Designing an antibody Fv against an acetolactate synthase regulatory subunit domain

The site posed a problem of mixed chemistry. A helix bearing small side chains lay beside strands offering both nonpolar surface and backbone hydrogen-bonding groups, with acidic and basic residues scattered around them. An antibody had to cover this surface while compensating the polar groups it took away from water. The target was the acetolactate synthase 3 regulatory subunit domain protein from Maricaulaceae. All structures and binding outcomes here came from computation, and none was measured.

Target sequence, possibly one domain of the protein: MTDTIEIAFRPAEGSVLRLIGLVERRGFEVRGLDLPAMRPDADARLKLSVRSREPGRSLETLGAQIARTHGVIGVQTRPAQAIAEGAS

Starting antibody: VH: QVQLVESGGGSVQPGRSLRLSCEASGFTFILILMHWVRQPPGKGLEWVSSINPAGDDTAYADSVKGRFTISRDNARNSLYLQMNSLRLEDTAFYYCAKEEFTPGQPDSFIDYWGQGTLVTVSS VL: QSVLTQPPSASGTPGQRVTISCSGSSSNIVRNLGYWYQQLPGTAPKLLIYRNKRASSGVPDRFSGSRSGTSASLAISGLRSEDEADYYCAAGDRSSPFRRVFGTGTKVTVL

The two are predicted to dock like this:
């Protein structure tokens, strides 16, 4: 059961590694990664499955930190919702 | 629920300036690409400008480059458009709009619009 | 420079099917064509179709979209008086992830 972060960004040298590194430095373990093939001068999407290493870390705060990274176009965070139905 | 409320429109003479504001709520504003789109009365939609979540990367339509400046205040959930050296052809409704991810695709799109604020430039 | 061309108008009687075309030039081809907005008189645009799917369950299933290459089409089956509105196709621009391009617009009239 993991939280999900989707990141839309314009690729540049080191972008993917920088984004993953930020997530790890903020105390989240990367449990899965989905990066569709990137193209020059086009938007890219990185989807990460993450888990907080310690209780109390905020996924929303992590999302805000990612959104401040150069080249990031948007971020969507989804907390793990293993039980909830009808959440829209 | 998503709300985008524009303000700051009005009537001005050519060459003057106006500053538009858009107050956002109902979504996590700091994560989202934002746009200004305009529509001259009785005419079609024209994209004007966009700004990334961090506020440090922008784009403008050629017709407004050098005259208009988009900015955002993420602490206030506010988007702005500074419009300088206004021309008759800038007369339009100005809409604040938010981006959203296309499910399962690398692209994104505008999914919500404010109600607009009217800017009239006339002599 | 990107242009998406639509017919300026389309019309039909209640119950008829109306289709609206949207085409881009090859110099500004955008892979994410197929977004459609409805603008009722005096209101802001509202997302109607994203790619081939209705934007929400609130969009009647008589609205449908299709796309092929640099072209897209919106169809309204079973035309109703409340469908009288302006319709715009939209796409992104390959030259910038921030740029958006709107079609020239089509006014739908219910006779």
């Amino acid at each position: 059961m993991t939280d999900t972060i989707e990141i839309a960004f314009r690729p540049a040298e080191g972008s993917v590694l920088r984004l993953i590194g930020l997530v790890e430095r903020r105390g989240f373990e990367v449990r899965g990664l989905d990066l569709p093939a990137m193209r020059p001068d086009a938007d890219a999407r990185l989807k990460l499955s993450v888990r907080s290493r310690e209780p109390g870390r905020s996924l929303e705060t992590l999302g805000a930190q990612i959104a401040r990274t150069h080249g990031v176009i948007g971020v969507q965070t989804r907390p793990a919702q293993a039980i909830a139905e009808g959440a829209s | 629920q998503v709300q985008l409320v524009e303000s700051g429109g009005g009537s001005v003479q050519p060459g003057r300036s106006l500053r538009l504001s858009c107050e956002a709520s109902g979504f996590t504003f700091i994560l989202i690409l934002m746009h200004w789109v305009r529509q001259p009365p009785g005419k079609g939609l024209e994209w004007v400008s966009s700004i990334n979540p961090a506020g440090d990367d922008t784009a403008y339509a050629d017709s407004v480059k050098g005259r208009f400046t988009i900015s955002r205040d993420n602490a206030r959930n506010s988007l702005y458009l500074q419009m300088n050296s206004l021309r008759l052809e800038d007369t339009a409704f100005y809409y604040c709009a938010k981006e959203e991810f296309t499910p399962g695709q690398p692209d994104s799109f505008i999914d919500y619009w404010g109600q607009g604020t009217l800017v009239t430039v006339s002599s | 420079q990107s242009v998406l061309t639509q017919p300026p108008s389309a019309s039909g009687t209640p119950g008829q099917r109306v289709t609206i075309s949207c085409s881009g030039s090859s110099s500004n081809i955008v892979r994410n064509l197929g977004y459609w907005y409805q603008q009722l008189p005096g209101t802001a645009p509202k997302l109607l179709i994203y790619r081939n799917k209705r934007a929400s369950s609130g969009v009647p299933d008589r609205f449908s979209g299709s796309r092929s290459g640099t072209s897209a089409s919106l169809a309204i089956s079973g035309l109703r008086s409340e469908d009288e509105a302006d319709y715009y196709c939209a796409a992104g621009d390959r030259s910038s992830p921030f740029r958006r391009v709107f079609g020239t617009g089509t006014k739908v009239t219910v006779l």

Numbering ran sequentially along each chain, without an antibody numbering scheme. Antibody residues are labelled heavy or light; residues without a chain label belong to the target.

In the starting model, heavy Leu31 and Leu33 made backbone hydrogen bonds with target Val75 and Ile73, and heavy Phe101 lay across the strands. The CDR-H3 backbone engaged target Arg45, while CDR-H2 rested against the helix. Each mutant was made from, and compared with, the best design so far, called the template.

Mutant 1. Heavy p.Asn52Met + heavy p.Phe101Trp left predicted affinity about unchanged. In CDR-H2, heavy Asn52 had only grazed target Val72, whereas the methionine packed against Glu6 and Gln76. In CDR-H3, the tryptophan kept the phenylalanine's contacts with Ala8 and Gly74 to Gln76, added Ile73, and gave up Glu6, Ile7 and Arg45. The antibody bound in a different pose, so this did not show that tryptophan fitted the original one. The template was kept.

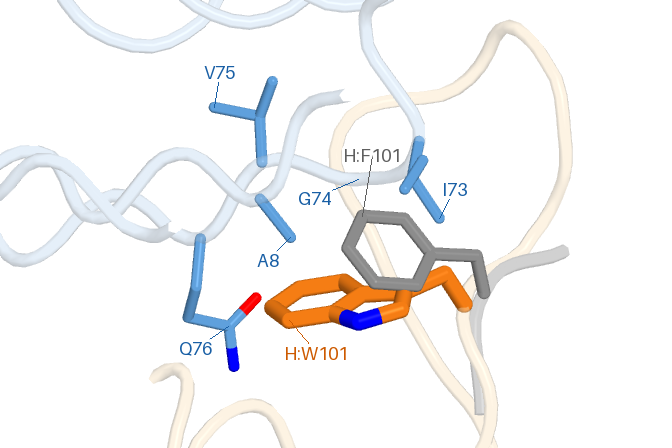
Heavy p.Phe101Trp near target Ala8 and Ile73 to Gln76, with the old binder laid onto the new pose, the old side chain gray, the new one orange and target residues blue. The close-ups each come from a single predicted structure, whose polar contacts are dashed; the text follows the consensus of the predictions, so the two can differ.

Mutant 2. Heavy p.Ile30Val was predicted to be harmless but brought no advantage. The CDR-H1 isoleucine had packed on target Ala64 in the helix, and the shorter valine only brushed Ala64 and Ala67. Heavy Pro106 gained a backbone hydrogen bond to Arg45. The lost packing was apparently minor or compensated, and the template stood.

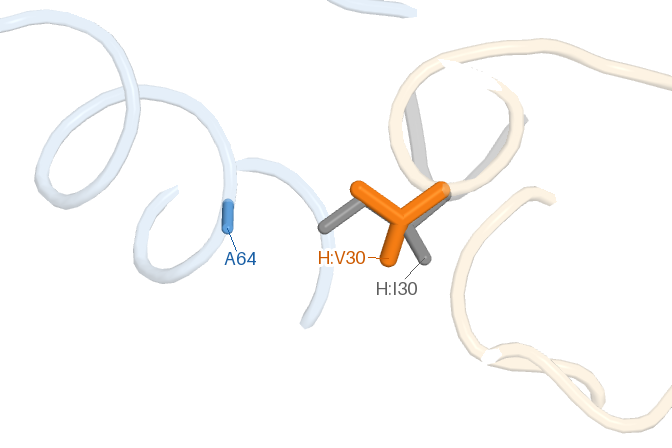
Heavy p.Ile30Val beside target Ala64.

Mutant 3. Heavy p.Leu31Ile + heavy p.Phe101Thr gave a poorer predicted binder. The leucine had packed on target Gly63 and Val75, and the phenylalanine had covered a broad patch of strand. The mutant could not be placed reliably. Threonine was probably too small to replace the ring, although branching next to the backbone at heavy position 31 might also have hurt. Neither mutation was kept.

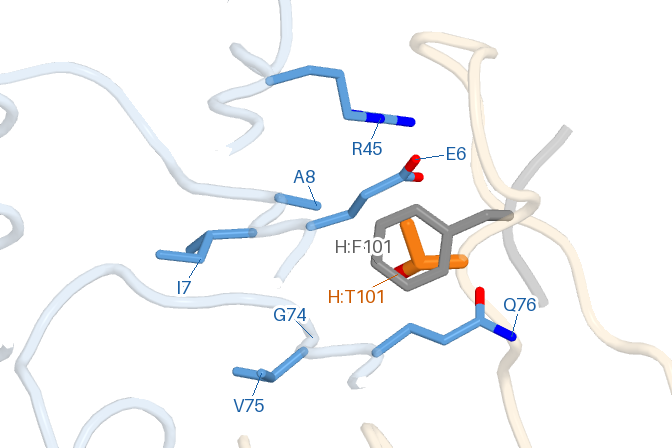
Heavy p.Phe101Thr with target Glu6 to Ala8, Arg45 and Gly74 to Gln76.

Mutant 4. Predicted affinity was higher with heavy p.Glu99Asp + light p.Ser96Asp. In CDR-L3, the serine had scarcely reached target Arg10, but the aspartate formed a salt bridge with it. Heavy position 99 made no consistent contact in either form. Heavy Asn52 and Asp56 gained hydrogen bonds to the Val72 backbone and His70, while heavy Leu33 lost its backbone bond to Ile73 and light Pro97 its packing on Arg10. The new charge pair was a plausible cause, though it was not tested alone. This mutant became the template.

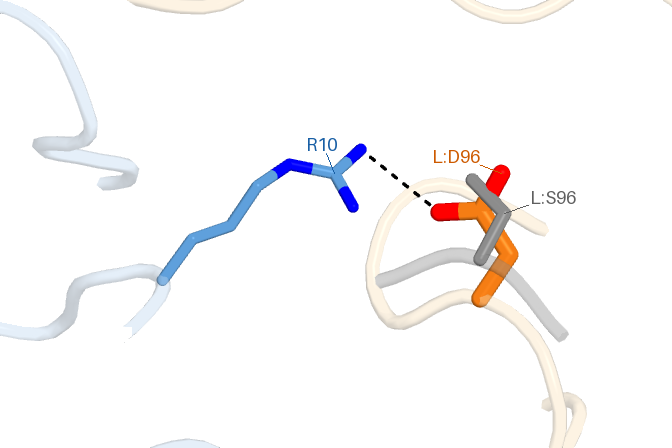
Light p.Ser96Asp beside target Arg10.

Mutant 5. Light p.Arg31Leu was computed to be strongly unfavorable. The CDR-L1 arginine had formed a salt bridge with target Asp43, in a loop that also carried Asp41. With leucine, no dependable binding pose emerged. An uncharged, nonpolar side chain seemed a poor partner for this acidic loop, and the arginine was retained.

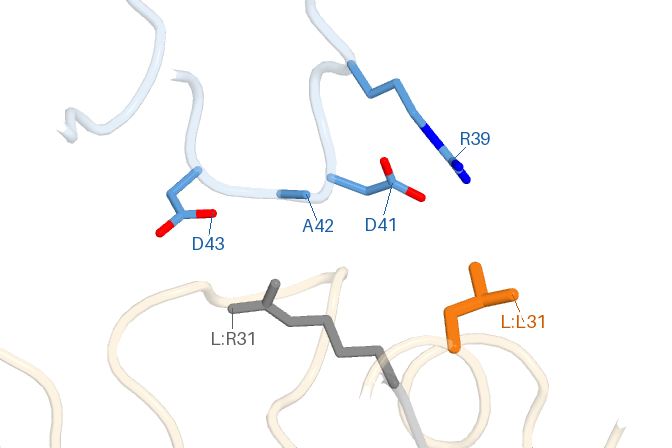
Light p.Arg31Leu near target Arg39, Asp41, Ala42 and Asp43.

Mutant 6. Heavy p.Asp107Gly produced a much better predicted binder. This CDR-H3 position hydrogen-bonded to target Arg45 through its backbone both before and after, so the contacts did not explain the gain. Glycine may have eased the loop into a suitable conformation, or removed repulsion from target Asp43. The mutation was carried forward.

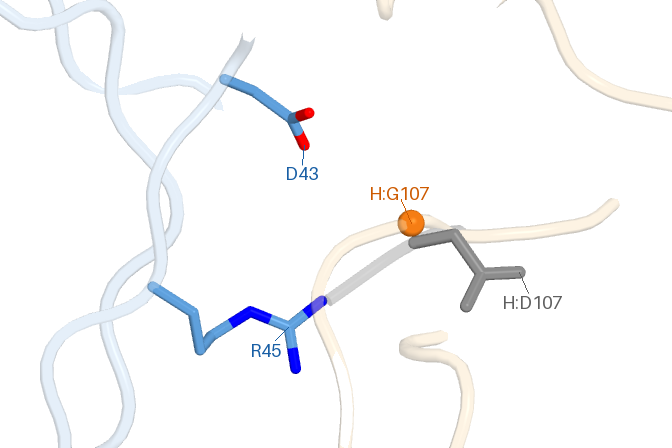
Heavy p.Asp107Gly with target Asp43 and Arg45.

Mutant 7. Heavy p.Ile30Arg + light p.Phe98Leu was predicted to be helpful. The arginine preserved the packing on target Ala64 and added a salt bridge to Glu60, one helical turn away, as its long aliphatic stem and charged tip allowed. In CDR-L3, the phenylalanine had packed on Arg10 and Ile73, and the leucine kept only Ile73. The salt bridge was the likelier source of the gain, but the effects were not separated. Both mutations entered the template.

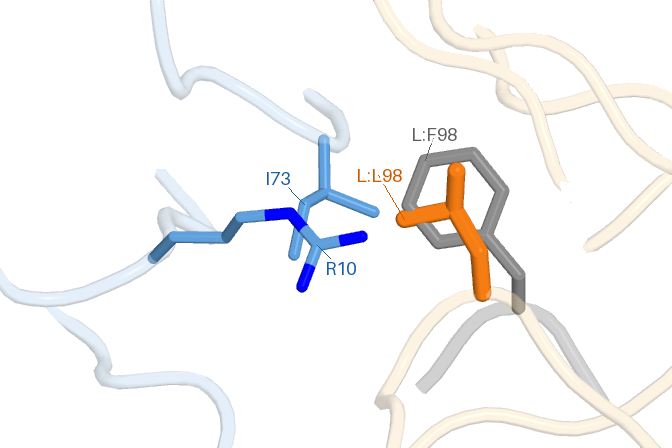
Light p.Phe98Leu with target Arg10 and Ile73.

Mutant 8. With heavy p.Phe101Ser, predicted affinity was far lower. The ring had packed against target Glu6, Arg45 and Gly74 to Gln76, and the serine mutant had no trustworthy pose. Because this mutation stood alone, it showed that the model depended on this side chain, probably because a small polar residue could not cover the strand surface. Phenylalanine stayed.

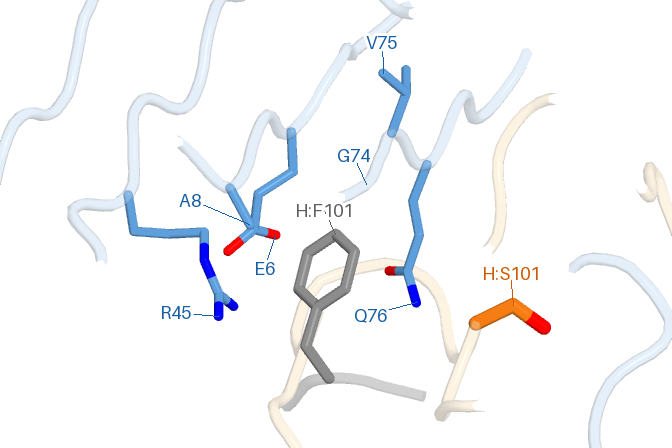
Heavy p.Phe101Ser, laid onto the earlier design's pose, with target Glu6, Ala8, Arg45 and Gly74 to Gln76.

Mutant 9. Heavy p.Ile32Tyr + heavy p.Pro103Lys was predicted to be very harmful. Heavy position 32 merely traded a glancing contact with target Val75 for one with Ile73, and heavy position 103 had no lasting contact either way. The contacts therefore offered no explanation. Removing proline might have loosened CDR-H3, and lysine also added a charge. The pair was discarded.

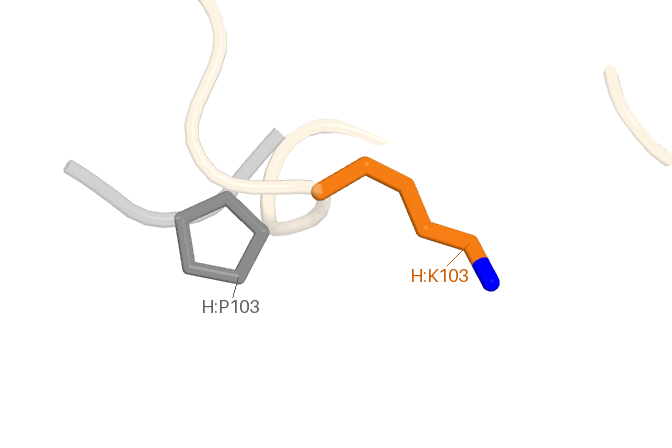
Heavy p.Pro103Lys, with the old binder laid onto the new pose and no target residue close enough to be drawn.

Mutant 10. Heavy p.Ala54Arg + heavy p.Asp57Trp made a far poorer predicted binder. In CDR-H2, the arginine kept the alanine's packing on target Arg68, hydrogen-bonded to its backbone and reached His70. The tryptophan packed on Arg10, Gly71 and Ile73 but forfeited the aspartate's salt bridge to Arg10, and light Pro97 also lost its packing there. The wider contact apparently could not repay removing an acid and adding a base beside target arginines. The template was unchanged.

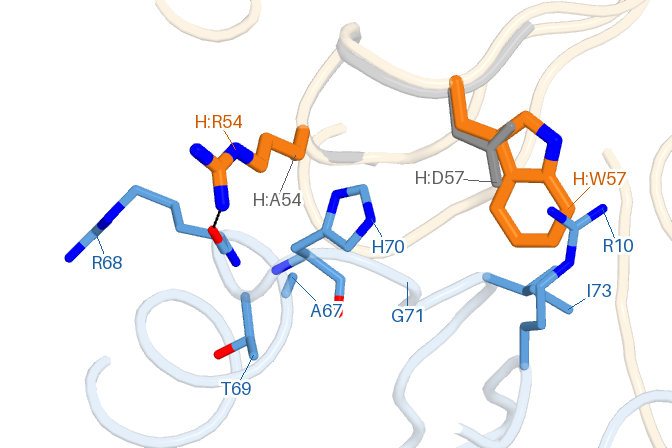
Heavy p.Ala54Arg + heavy p.Asp57Trp with target Arg10, Ala67 to Gly71 and Ile73.

Mutant 11. Heavy p.Leu31Gln + heavy p.Leu33Ile was computed to be highly unfavorable. Heavy Leu31 had packed on target Gly63, Ala64 and Val75 while bonding to the Val75 backbone, and heavy Leu33 had packed on Ile73. The mutant's placement was uncertain. A polar amide in a nonpolar spot, or altered branching against Ile73, could have been responsible. Both leucines remained.

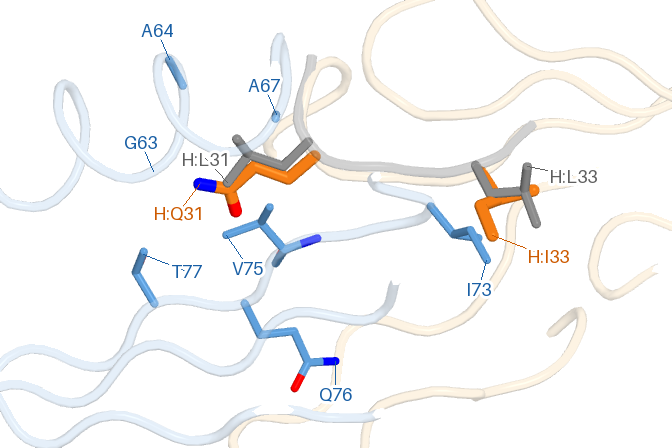
Heavy p.Leu31Gln + heavy p.Leu33Ile, laid onto the earlier design's pose, near target Gly63, Ala64, Ala67, Ile73 and Val75 to Thr77.

Mutant 12. Predicted affinity fell sharply with heavy p.Phe101Tyr + light p.Arg94Lys. The tyrosine hydrogen-bonded to the backbone of target Ile73 and Gly74, and its own backbone bonded to Gln76. It packed on Ala8, Arg45 and Gly74, but no longer on Glu6, Val75 or Gln76, and heavy Pro53 lost Ala67. Light Arg94 had sat near the like-charged Arg39, whereas the lysine skimmed Asp41 and Ala42. The hydroxyl may have shifted the ring from its seat, though the lysine could have shared the blame. Neither was adopted.

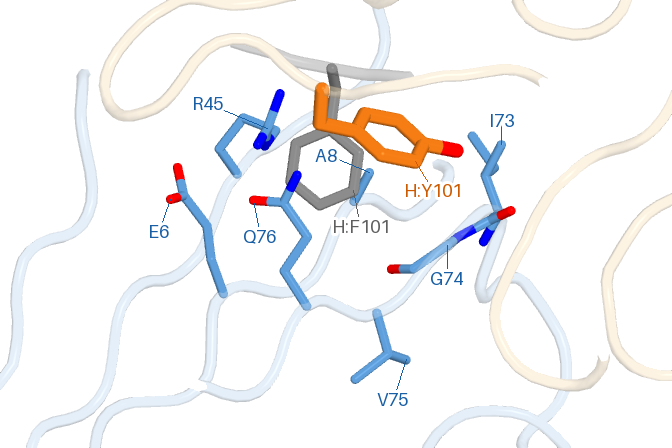
Heavy p.Phe101Tyr with target Glu6, Ala8, Arg45 and Ile73 to Gln76.

Mutant 13. Heavy p.Asp56Leu was predicted to be severely harmful. The CDR-H2 aspartate had hydrogen-bonded to target His70, a bond unavailable to leucine, which only grazed Arg68. Neighboring heavy Asp57 also lost its salt bridge to Arg10, although light Arg94 gained packing on Asp41. The aspartate seemed both to bind the target and to position its own loop, and it was kept.

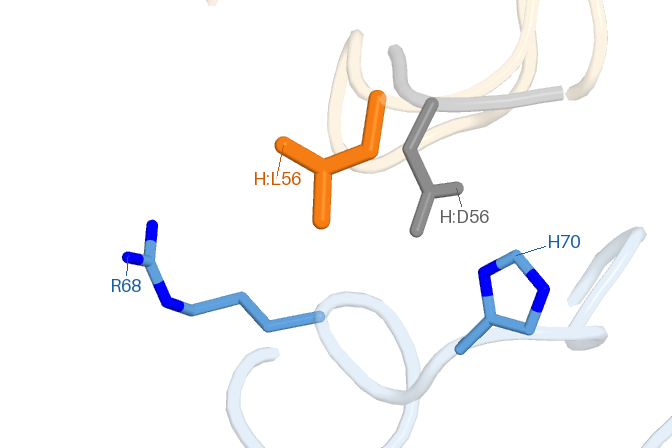
Heavy p.Asp56Leu near target Arg68 and His70.

Mutant 14. Heavy p.Leu31Gly + heavy p.Gln105Leu yielded a much poorer predicted binder, with no convincing pose. Glycine removed the side chain that had bridged target Gly63, Ala64 and Val75. Heavy Gln105 had bonded to Arg45 through its backbone, which leucine could in principle also have done. Lost packing at heavy position 31 was thus the more likely cause, though unproven. The template stood.

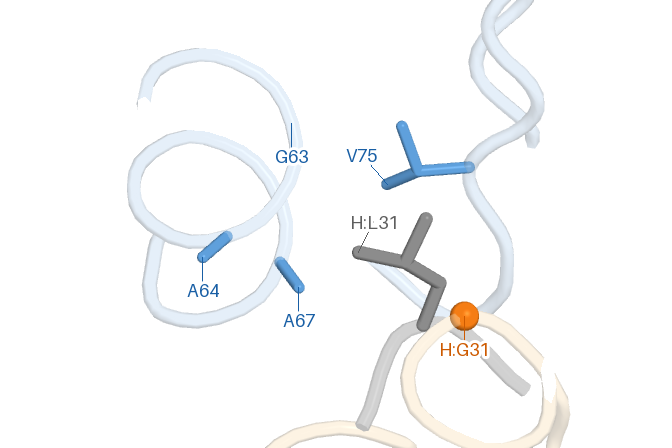
Heavy p.Leu31Gly with target Gly63, Ala64, Ala67 and Val75.

Mutant 15. Heavy p.Leu31Arg lowered predicted affinity greatly. The arginine kept the backbone bond to target Val75 and the packing on Gly63, and added hydrogen bonds to Thr77 and the Glu60 backbone. Elsewhere, heavy Pro103 gained packing on Gln76 and light Arg94 on Asp41. However, the leucine's packing on Ala64 and Val75 was gone. Placing a charge between helix and strand, without a salt bridge, probably cost more than the new bonds returned. The mutation was dropped.

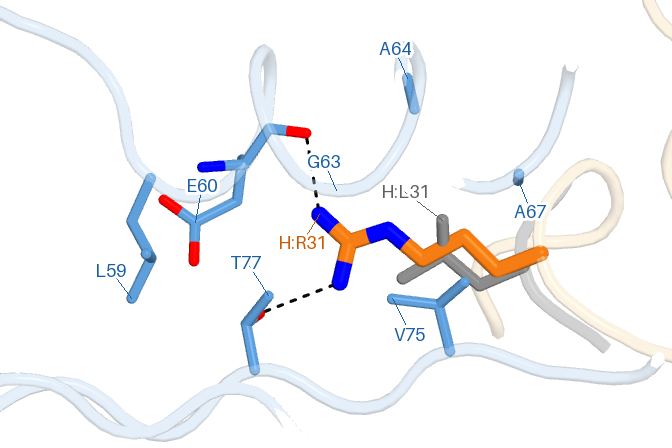
Heavy p.Leu31Arg with target Leu59, Glu60, Gly63, Ala64, Ala67, Val75 and Thr77.

Mutant 16. Heavy p.Arg30Asn + heavy p.Phe101Tyr was computed to be very unfavorable. The asparagine lost the salt bridge to target Glu60 and made only faint contact with Ala64 and Ala67. The tyrosine packed on Ala8, Arg45, Gly74 and Gln76 but not on Glu6 or Val75, and heavy Pro53 again lost Ala67. These losses, shared with mutant 12, cast suspicion on the tyrosine, although the missing salt bridge could also have mattered. The template was retained.

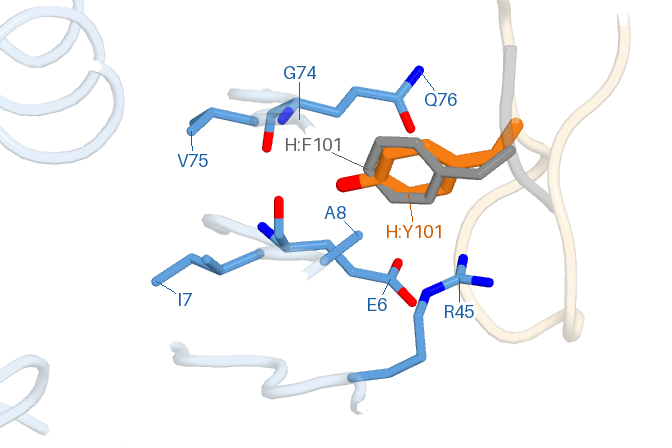
Heavy p.Phe101Tyr with target Glu6 to Ala8, Arg45 and Gly74 to Gln76.

Mutant 17. Heavy p.Leu31Tyr + heavy p.Ile32Tyr gave a better predicted binder. Heavy Tyr31 gave up target Ala64 but kept the packing on Gly63 and Val75 and the backbone bond to Val75. It also packed on Thr77 and hydrogen-bonded to the Glu60 backbone. Heavy Tyr32 remained marginal, brushing Ile73 and Val75. Heavy Leu33 and Ala54 gained backbone bonds to Ile73 and Ala67, and heavy Pro106 packed on Ala42. Unlike arginine, tyrosine reached Glu60 while staying uncharged and covering Val75, which may explain the gain, although neither mutation was tested alone. The tolerance of heavy Tyr32 here also pointed toward heavy p.Pro103Lys as the fault in mutant 9. Both tyrosines were kept.

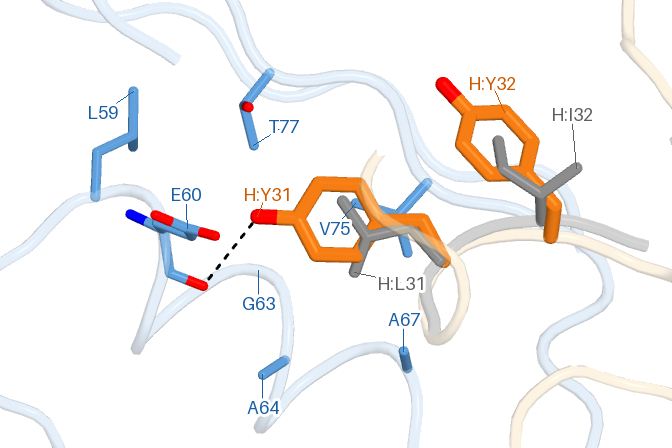
Heavy p.Leu31Tyr + heavy p.Ile32Tyr with target Leu59, Glu60, Gly63, Ala64, Ala67, Val75 and Thr77.

Mutant 17 was the best design overall, with a confidently modelled interface and far higher predicted affinity than the starting antibody. It carried heavy p.Ile30Arg + p.Leu31Tyr + p.Ile32Tyr + p.Glu99Asp + p.Asp107Gly and light p.Ser96Asp + p.Phe98Leu.

Final antibody: VH: QVQLVESGGGSVQPGRSLRLSCEASGFTFRYYLMHWVRQPPGKGLEWVSSINPAGDDTAYADSVKGRFTISRDNARNSLYLQMNSLRLEDTAFYYCAKDEFTPGQPGSFIDYWGQGTLVTVSS VL: QSVLTQPPSASGTPGQRVTISCSGSSSNIVRNLGYWYQQLPGTAPKLLIYRNKRASSGVPDRFSGSRSGTSASLAISGLRSEDEADYYCAAGDRSDPLRRVFGTGTKVTVL

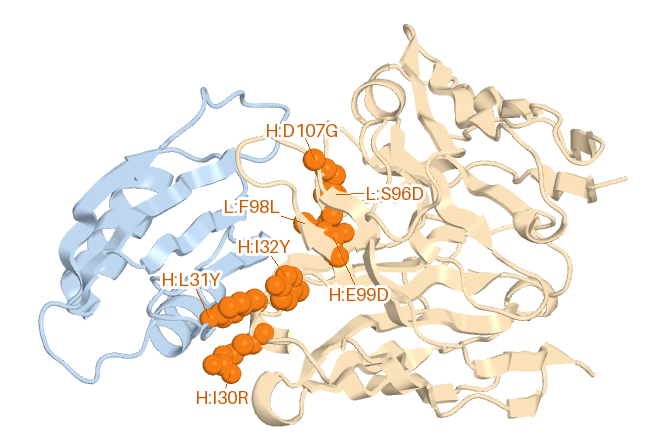
The whole final complex, with the target pale blue, the antibody pale orange and the side chains that differ from the start shown as orange spheres.

The predictions favored a core of close packing and backbone hydrogen bonds along target Ile73 to Gln76. Heavy position 101 called for a large nonpolar ring, with phenylalanine the best supported. Heavy position 31 suited leucine or, alongside heavy Tyr32, a tyrosine spanning helix and strand, while heavy Leu33 covered Ile73. CDR-H3 engaged target Arg45 through its backbone, with glycine clearly preferred to aspartate at heavy position 107.

Around that core, the predictions favored complementary polar groups: heavy Arg30 for target Glu60, light Arg31 near the acidic Asp43 loop, heavy Asp56 for His70, and heavy Asp57 and light Asp96 for Arg10. They disfavored small polar residues at heavy position 101, arginine at heavy position 31, and nonpolar replacements for light Arg31 or heavy Asp56. On evidence from paired mutations only, they also argued against heavy Tyr101, against glycine, glutamine or isoleucine at heavy position 31, and against replacing heavy Asp57 or Pro103. Extra hydrogen bonds or bulk were generally not worth the loss of an existing charge pair or of packing on Val75.